# Single-residue edits to a minibinder against a GNAT family N-acetyltransferase

## The starting design

The starting design was a 74-residue minibinder, modelled with its first and third helices lying against a GNAT family N-acetyltransferase. Every structure and every effect on binding described here came from computation, not from measurement.

Target sequence: MILRFATLDDVPAVLAFWKLAAEDTNRGGDDTAAVRALIERDPAALRLAVDGGDIVGSLIAGFDGWRCHLYRFAVHPDRRRQGIGAMLLADAEDRFRGFGGRRADAMVLDDNGLAHRAWAAAGYAPQDEWRRWVKSL

Starting design: SLRRPSGDDQEKLLEFVYQKFKENGYTEDHLDAAIAIVREFAKQNGLKLSSEEARNYARMKKRQALERIKKDRQ

Predicted complex (target, then binder):
Amino acid sequence: MILRFATLDDVPAVLAFWKLAAEDTNRGGDDTAAVRALIERDPAALRLAVDGGDIVGSLIAGFDGWRCHLYRFAVHPDRRRQGIGAMLLADAEDRFRGFGGRRADAMVLDDNGLAHRAWAAAGYAPQDEWRRWVKSL
Amino acid sequence: SLRRPSGDDQEKLLEFVYQKFKENGYTEDHLDAAIAIVREFAKQNGLKLSSEEARNYARMKKRQALERIKKDRQ
């Protein structure tokens, strides 16, 4: 098993992987055009764990020029508890440290207890002082 | 002509960085060596990499190569 950057050829497999591995499917956020645009804009952002040609994990290590953000952290259900998630996080955090980043963040659903335990084990903690405000454009 | 790295290219690059790091005793502090190794691989394989891309590959593959070397010693 190795880590690598996603290529444009990976886009169909990445979308299928997210449908398989995500407990909560994000409606309207994950389409071919959006993933292609991400890869084209930042070829180092979407990182894949690959084993025998199969995607077994993903993580977007996004940097918007200001803050370090993590998205689409997922491990194949049959490959959990094998250190794949820890490897992906360590790799992403190394990218952020290379930018001089001092903090990384992720959005985690309140009712996703598995994700809360995984993020806590990785040294992340919730910030209760803040609330995300959104508007459809 | 010059092309973008495929997933297969990235797997071969990891092996190339690993062998070079093992042979030369490079460490975590040798990002510049990793960048040079990535550029050498790109030249040998007809790959087009900007300076930023070469640095991104170097950071990722250096980390993976050193982890593999560490496991080899255990």

Both helices met a strand near the target's N-terminus. From binder helix 1, Gln10 lay against target Arg4 and Phe5 and hydrogen bonded to the Phe5 backbone, while Glu11 and Leu14 covered target Ile2. From helix 3, Asn56, Tyr57 and Met60 gathered around target Phe5, and Lys61 and Gln64 hydrogen bonded to the backbone of target Leu3. Binder Arg63 reached a target helix at Ala90 and Asp94. Like charges sat close together where binder Arg63 approached target Arg97 and where binder Glu28 approached target Asp94.

Each mutant was made from the best design so far, called the current lead, and compared with it.

## Q64R

The Q64R mutant, in helix 3, ranked far lower than the starting design. Gln64 had rested against target Leu3 and hydrogen bonded to its backbone, whereas with arginine the binder could not be placed reliably. The longer, charged side chain may have been unable to reproduce the amide's fit against the strand.

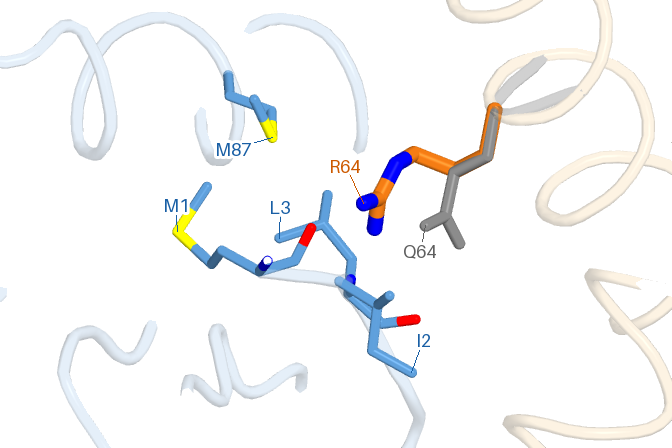
Q64R laid onto the earlier pose, with the old side chain in gray, the new one in orange and target Met1, Ile2, Leu3 and Met87 in blue. Dashes in these pictures mark polar contacts in a single prediction; the text counts only contacts that most of the models share.

## M60S

With M60S, also in helix 3, predicted affinity was much lower. Met60 had spanned target Arg4, Phe5 and Arg47, and the serine mutant gave no dependable binding mode. A short, polar side chain probably left empty the space that methionine had filled over the target's strands.

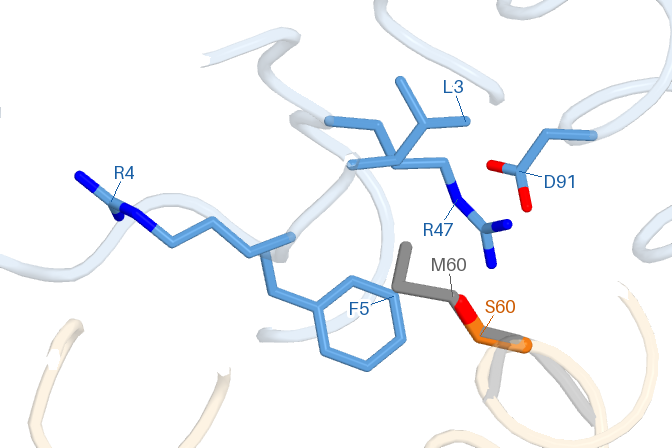
M60S superimposed on the earlier pose, beside target Leu3, Arg4, Phe5, Arg47 and Asp91.

## R63K

R63K came out far behind in the prediction. Arg63 of helix 3 had leaned on target Ala90 and Asp94, and with lysine the binder's position became uncertain. Lysine kept the positive charge that had sat near target Arg97 but gave up the broad guanidinium group, so it may have retained the repulsion while losing useful packing.

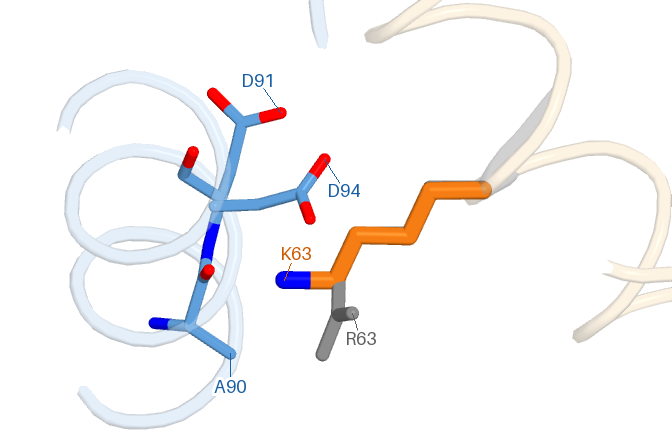
R63K laid onto the earlier pose, near target Ala90, Asp91 and Asp94.

## R63Y

R63Y outperformed the starting design in silico and became the current lead. Where arginine had touched target Ala90 and Asp94, tyrosine lay across Leu3, Met87, Ala90 and Asp91, bridging the target's strand and helix. The like-charge pairing with target Arg97 disappeared, and binder Arg59 gained a salt bridge to target Asp94. A neutral aromatic ring seemed to suit this partly hydrophobic patch better than either basic residue.

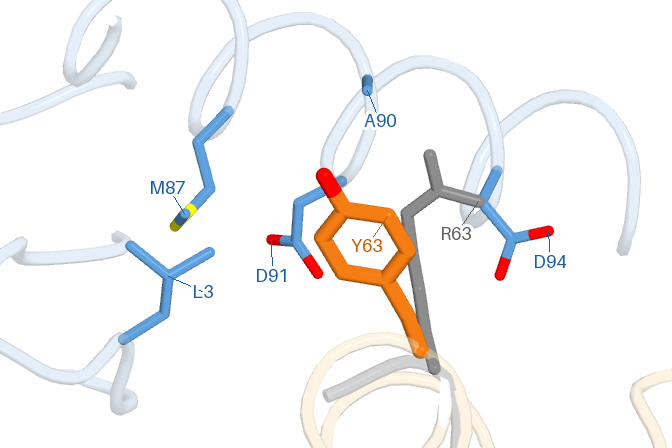
R63Y with target Leu3, Met87, Ala90, Asp91 and Asp94.

## N56W

Added to the lead carrying Tyr63, N56W ranked far lower. Asn56 of helix 3 had sat against target Phe5 and the loop residue Ala44, but no trustworthy complex emerged with tryptophan. The rigid indole was perhaps too bulky for this spot.

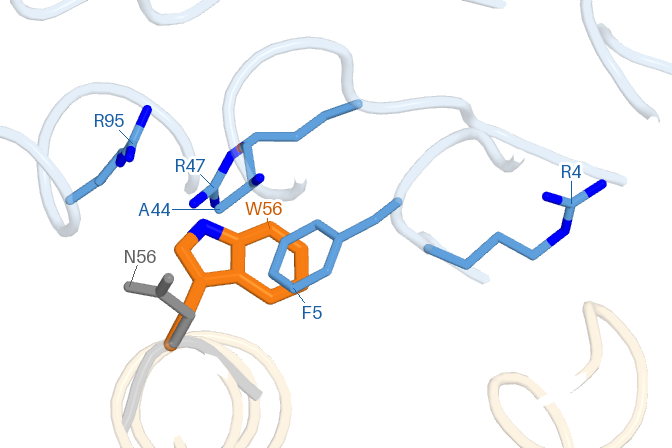
N56W superimposed on the earlier pose, among target Arg4, Phe5, Ala44, Arg47 and Arg95.

## R59Y

The R59Y mutant underperformed the current lead in silico by a wide margin. Arg59 of helix 3 had held target Asp94 through both a salt bridge and a hydrogen bond to its backbone, whereas tyrosine merely rested on target Gly98. The loss of that charge pairing was the likely cost. The same exchange that had helped at position 63 thus hurt one helical turn away, where arginine had a salt-bridge partner.

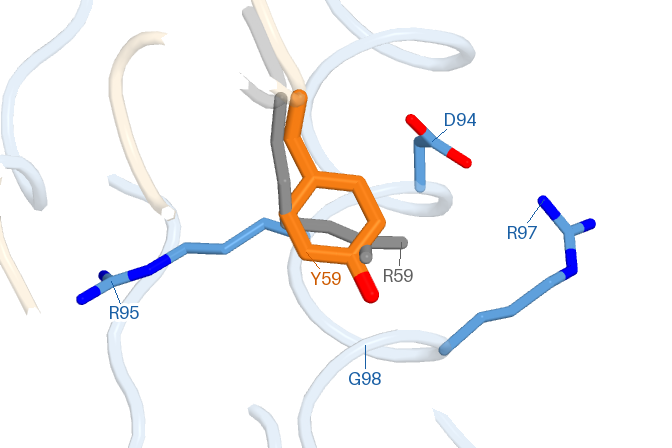
R59Y beside target Asp94, Arg95, Arg97 and Gly98.

## R4A

R4A, in the binder's N-terminal loop, came out about level with the current lead and was not kept. Binder Arg4 had only grazed target Pro43, and alanine made no persistent contact, which suggested a peripheral position. Binder Tyr63 also lost its contacts with target Leu3 and Met87, and the contacts did not explain why this carried no clear penalty.

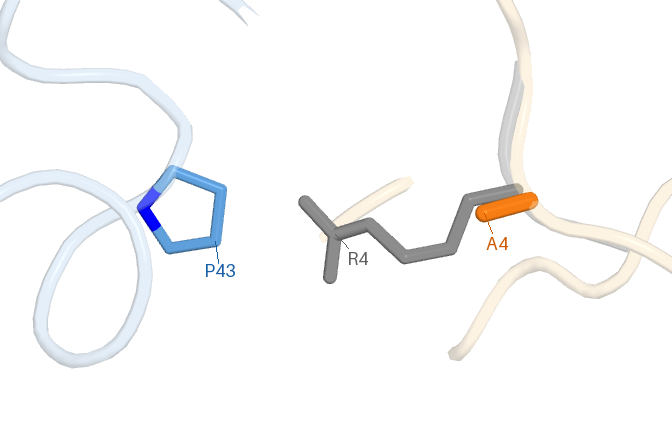
The binder edit R4A near target Pro43.

## Q64Y

Predicted affinity was far lower for Q64Y. Tyrosine still touched target Leu3 and also reached Met87, but the hydrogen bond to the Leu3 backbone was gone. Next door, binder Tyr63 lost its contacts with target Leu3, Met87 and Asp91. The adjacent rings appeared to compete for one patch, which may have compounded the loss of the hydrogen bond.

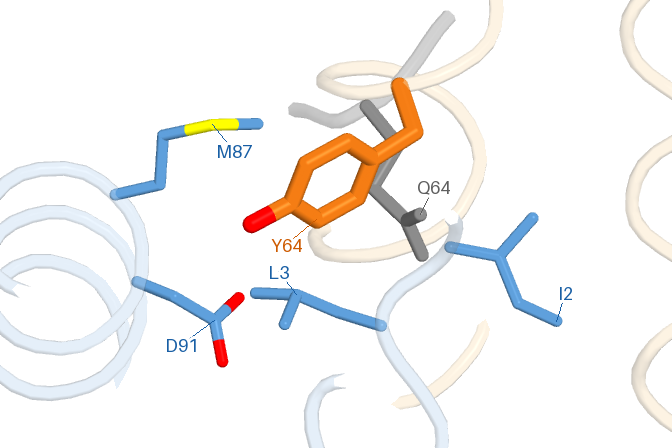
Q64Y with target Ile2, Leu3, Met87 and Asp91.

## M60Y

M60Y fell far behind the current lead in the prediction. In that lead, Met60 nestled among target Leu3, Arg4, Phe5 and Arg47, while the tyrosine mutant had no well-defined placement. Taken with M60S, this suggested a site that needed methionine's flexible, nonpolar shape, which neither a small side chain nor a broad ring supplied.

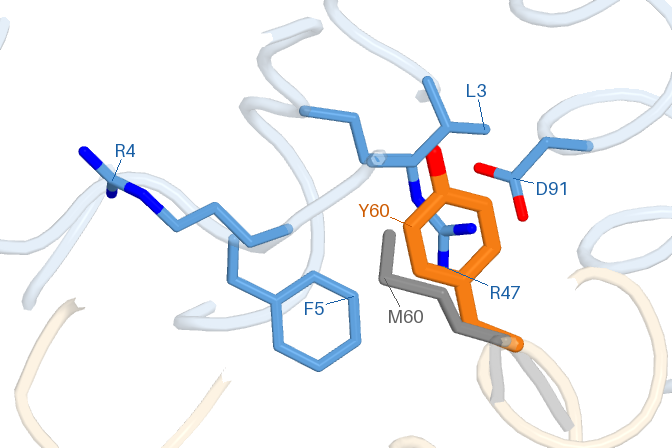
M60Y laid onto the earlier pose, among target Leu3, Arg4, Phe5, Arg47 and Asp91.

## Q10M

In helix 1, Q10M ranked far lower than the current lead. Gln10 had combined packing against target Arg4 and Phe5 with a hydrogen bond to the Phe5 backbone, and with methionine the modelled complex was unreliable. Methionine has a similar length but no amide, so the hydrogen bond was probably what mattered.

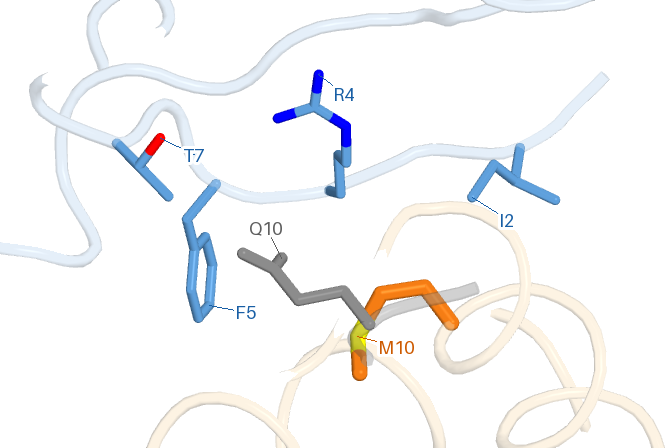
Q10M beside target Ile2, Arg4, Phe5 and Thr7.

## Q64W

Q64W heavily underperformed in silico. Tryptophan covered target Leu3, Met87 and Asp91 and hydrogen bonded to Asp91, but it gave up glutamine's bond to the Leu3 backbone. Binder Tyr63 lost contact with those same target residues. The indole therefore seemed mostly to take over surface that its neighbour had already covered.

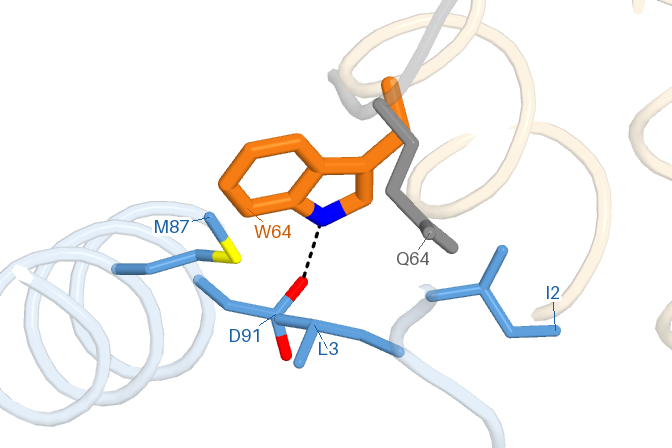
Q64W with target Ile2, Leu3, Met87 and Asp91.

## Q64E

For Q64E, predicted affinity was much lower than for the current lead. No credible arrangement replaced the one in which Gln64 had engaged target Leu3. Glutamate has nearly the shape of glutamine, but its charged carboxylate cannot donate a hydrogen bond, which pointed to the neutral amide as the important feature.

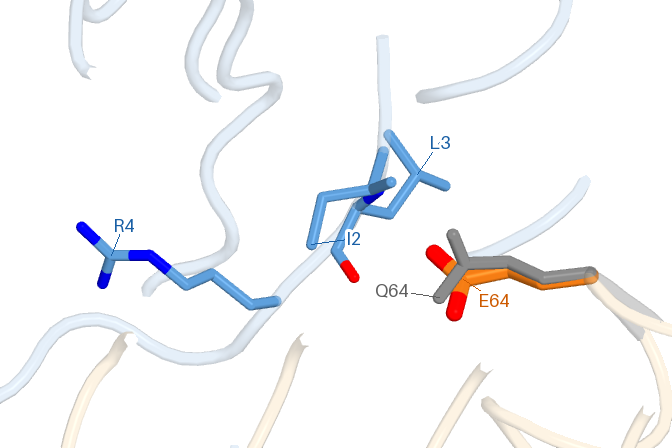
Q64E superimposed on the earlier pose, near target Ile2, Leu3 and Arg4.

## G7Y

The G7Y mutant, in helix 1, came out far behind in the prediction. Gly7 had made only glancing contact with target Arg4 and Thr7. Tyrosine settled against target Arg4, but the salt bridge from binder Arg59 to target Asp94 was lost. A large ring here may have shifted the binder enough to disturb helix 3.

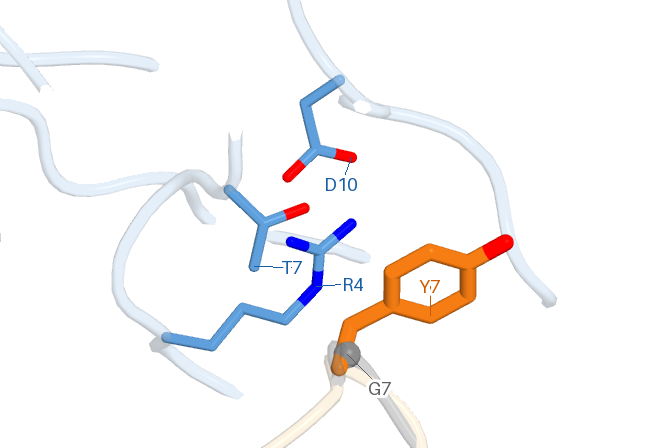
G7Y beside target Arg4, Thr7 and Asp10.

## Q64L

Q64L ranked far lower than the current lead. Leucine preserved the packing against target Leu3 without the hydrogen bond to its backbone, and binder Tyr63 lost its own contact with Leu3. Hydrophobic contact apparently could not stand in for the amide, in keeping with the other replacements of Gln64.

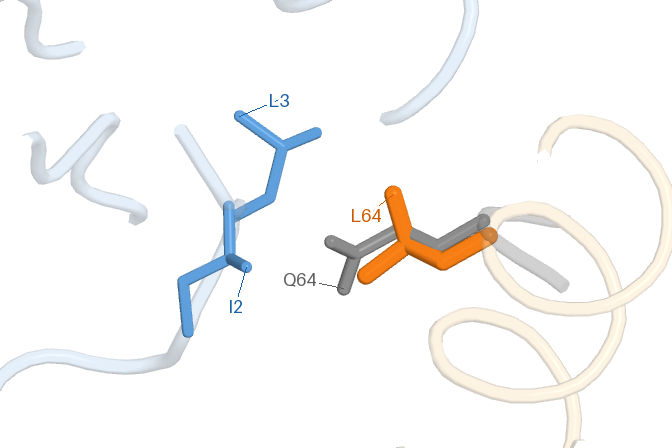
Q64L with target Ile2 and Leu3.

## N56Q

N56Q came out ahead in the prediction and was carried forward with R63Y as the current lead. Glutamine kept asparagine's contacts with target Phe5 and Ala44, added packing against Arg95, and hydrogen bonded to both Arg47 and Arg95. The extra methylene probably brought the amide within reach of these target arginines, which are good hydrogen-bond donors, without the bulk of tryptophan.

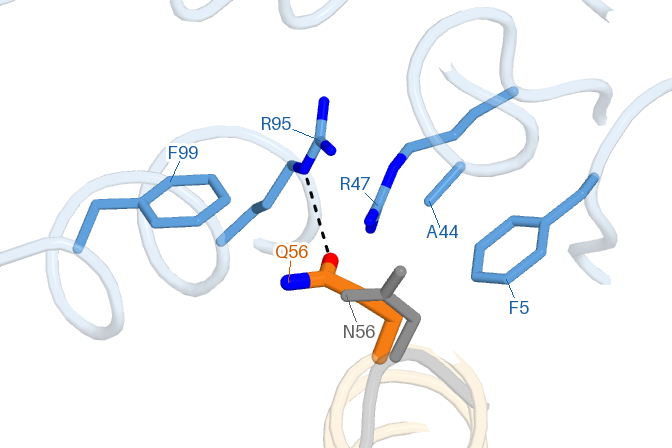
N56Q among target Phe5, Ala44, Arg47, Arg95 and Phe99.

## G7S

With G7S, predicted affinity was essentially unchanged from the new lead, and glycine was retained. Serine rested against target Arg4, where glycine had only brushed Arg4 and Thr7. Alongside G7Y, this suggested that position 7 had room for a small side chain but gained little from the contact.

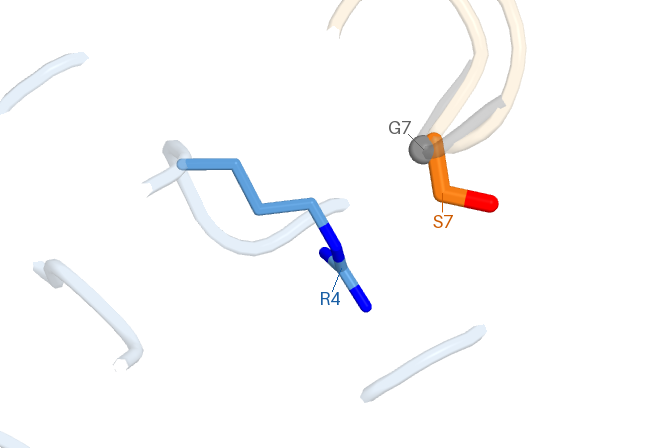
G7S beside target Arg4.

## M60D

M60D underperformed the current lead in silico. Aspartate kept contact with target Phe5 and formed a salt bridge with Arg47, but it lost methionine's packing against Leu3 and Arg4 and put a negative charge near target Asp91. Elsewhere, binder Arg59 gained contact with target Gly98 and binder Gln64 with target Met87, while binder Tyr63 lost target Leu3. The salt bridge may have partly offset the lost packing and the repulsion, since the setback was less severe than with serine or tyrosine, although those were made from earlier leads.

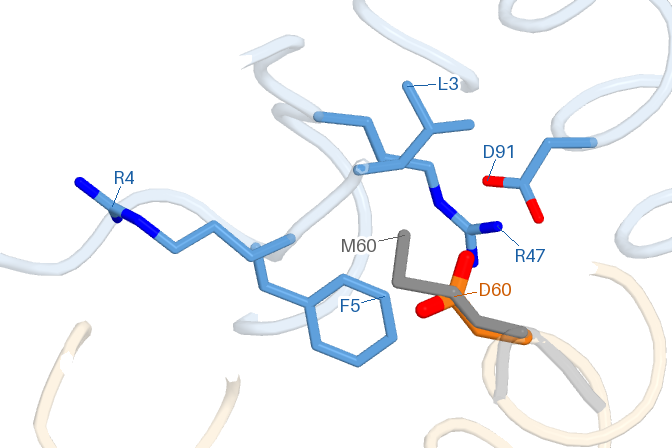
M60D with target Leu3, Arg4, Phe5, Arg47 and Asp91.

## The final design: R63Y with N56Q

The best design of the series carried R63Y and N56Q. It ranked far higher than the starting design, and its interface was predicted with confidence.

Final design: SLRRPSGDDQEKLLEFVYQKFKENGYTEDHLDAAIAIVREFAKQNGLKLSSEEARQYARMKKYQALERIKKDRQ

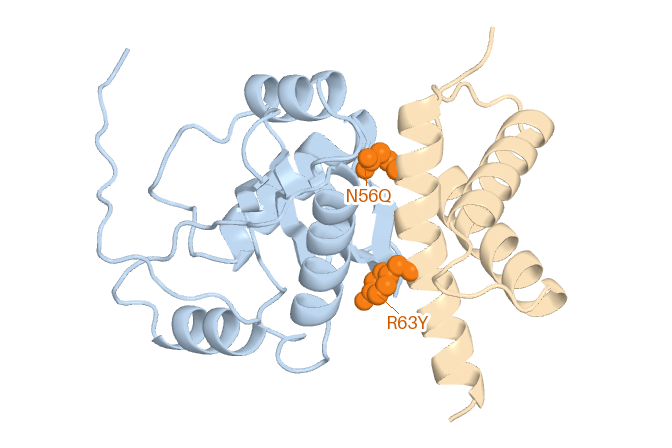
The whole final complex, with the target in pale blue, the binder in pale orange and the side chains changed by N56Q and R63Y as orange spheres.

## What the predictions favored against this target

The predictions favored a binder that gripped the target's N-terminal strand through both backbone hydrogen bonds and side-chain packing. Glutamine was preferred at binder positions 10 and 64, bonding to the backbone of target Phe5 and Leu3 respectively. Position 60 favored flexible, nonpolar methionine over target Leu3, Arg4, Phe5 and Arg47. Binder Glu11, Leu14, Tyr57 and Lys61 also lined the strand but were not varied.

Around this core, the favored binder residues were a neutral aromatic at 63 for the patch around target Leu3, Met87 and Ala90, an arginine at 59 to pair with target Asp94, and an amide at 56 long enough to reach target Arg47 and Arg95. Binder positions 4 and 7 tolerated alanine and serine respectively, without clear gain.

The predictions argued against replacing the amides at 10 and 64, even with residues of similar size, and against a small, acidic or aromatic residue at 60. They also disfavored positive charge at 63 and bulky rings at 7, 56, 59 and 64. Added bulk helped only where it extended the interface and left the existing hydrogen bonds intact.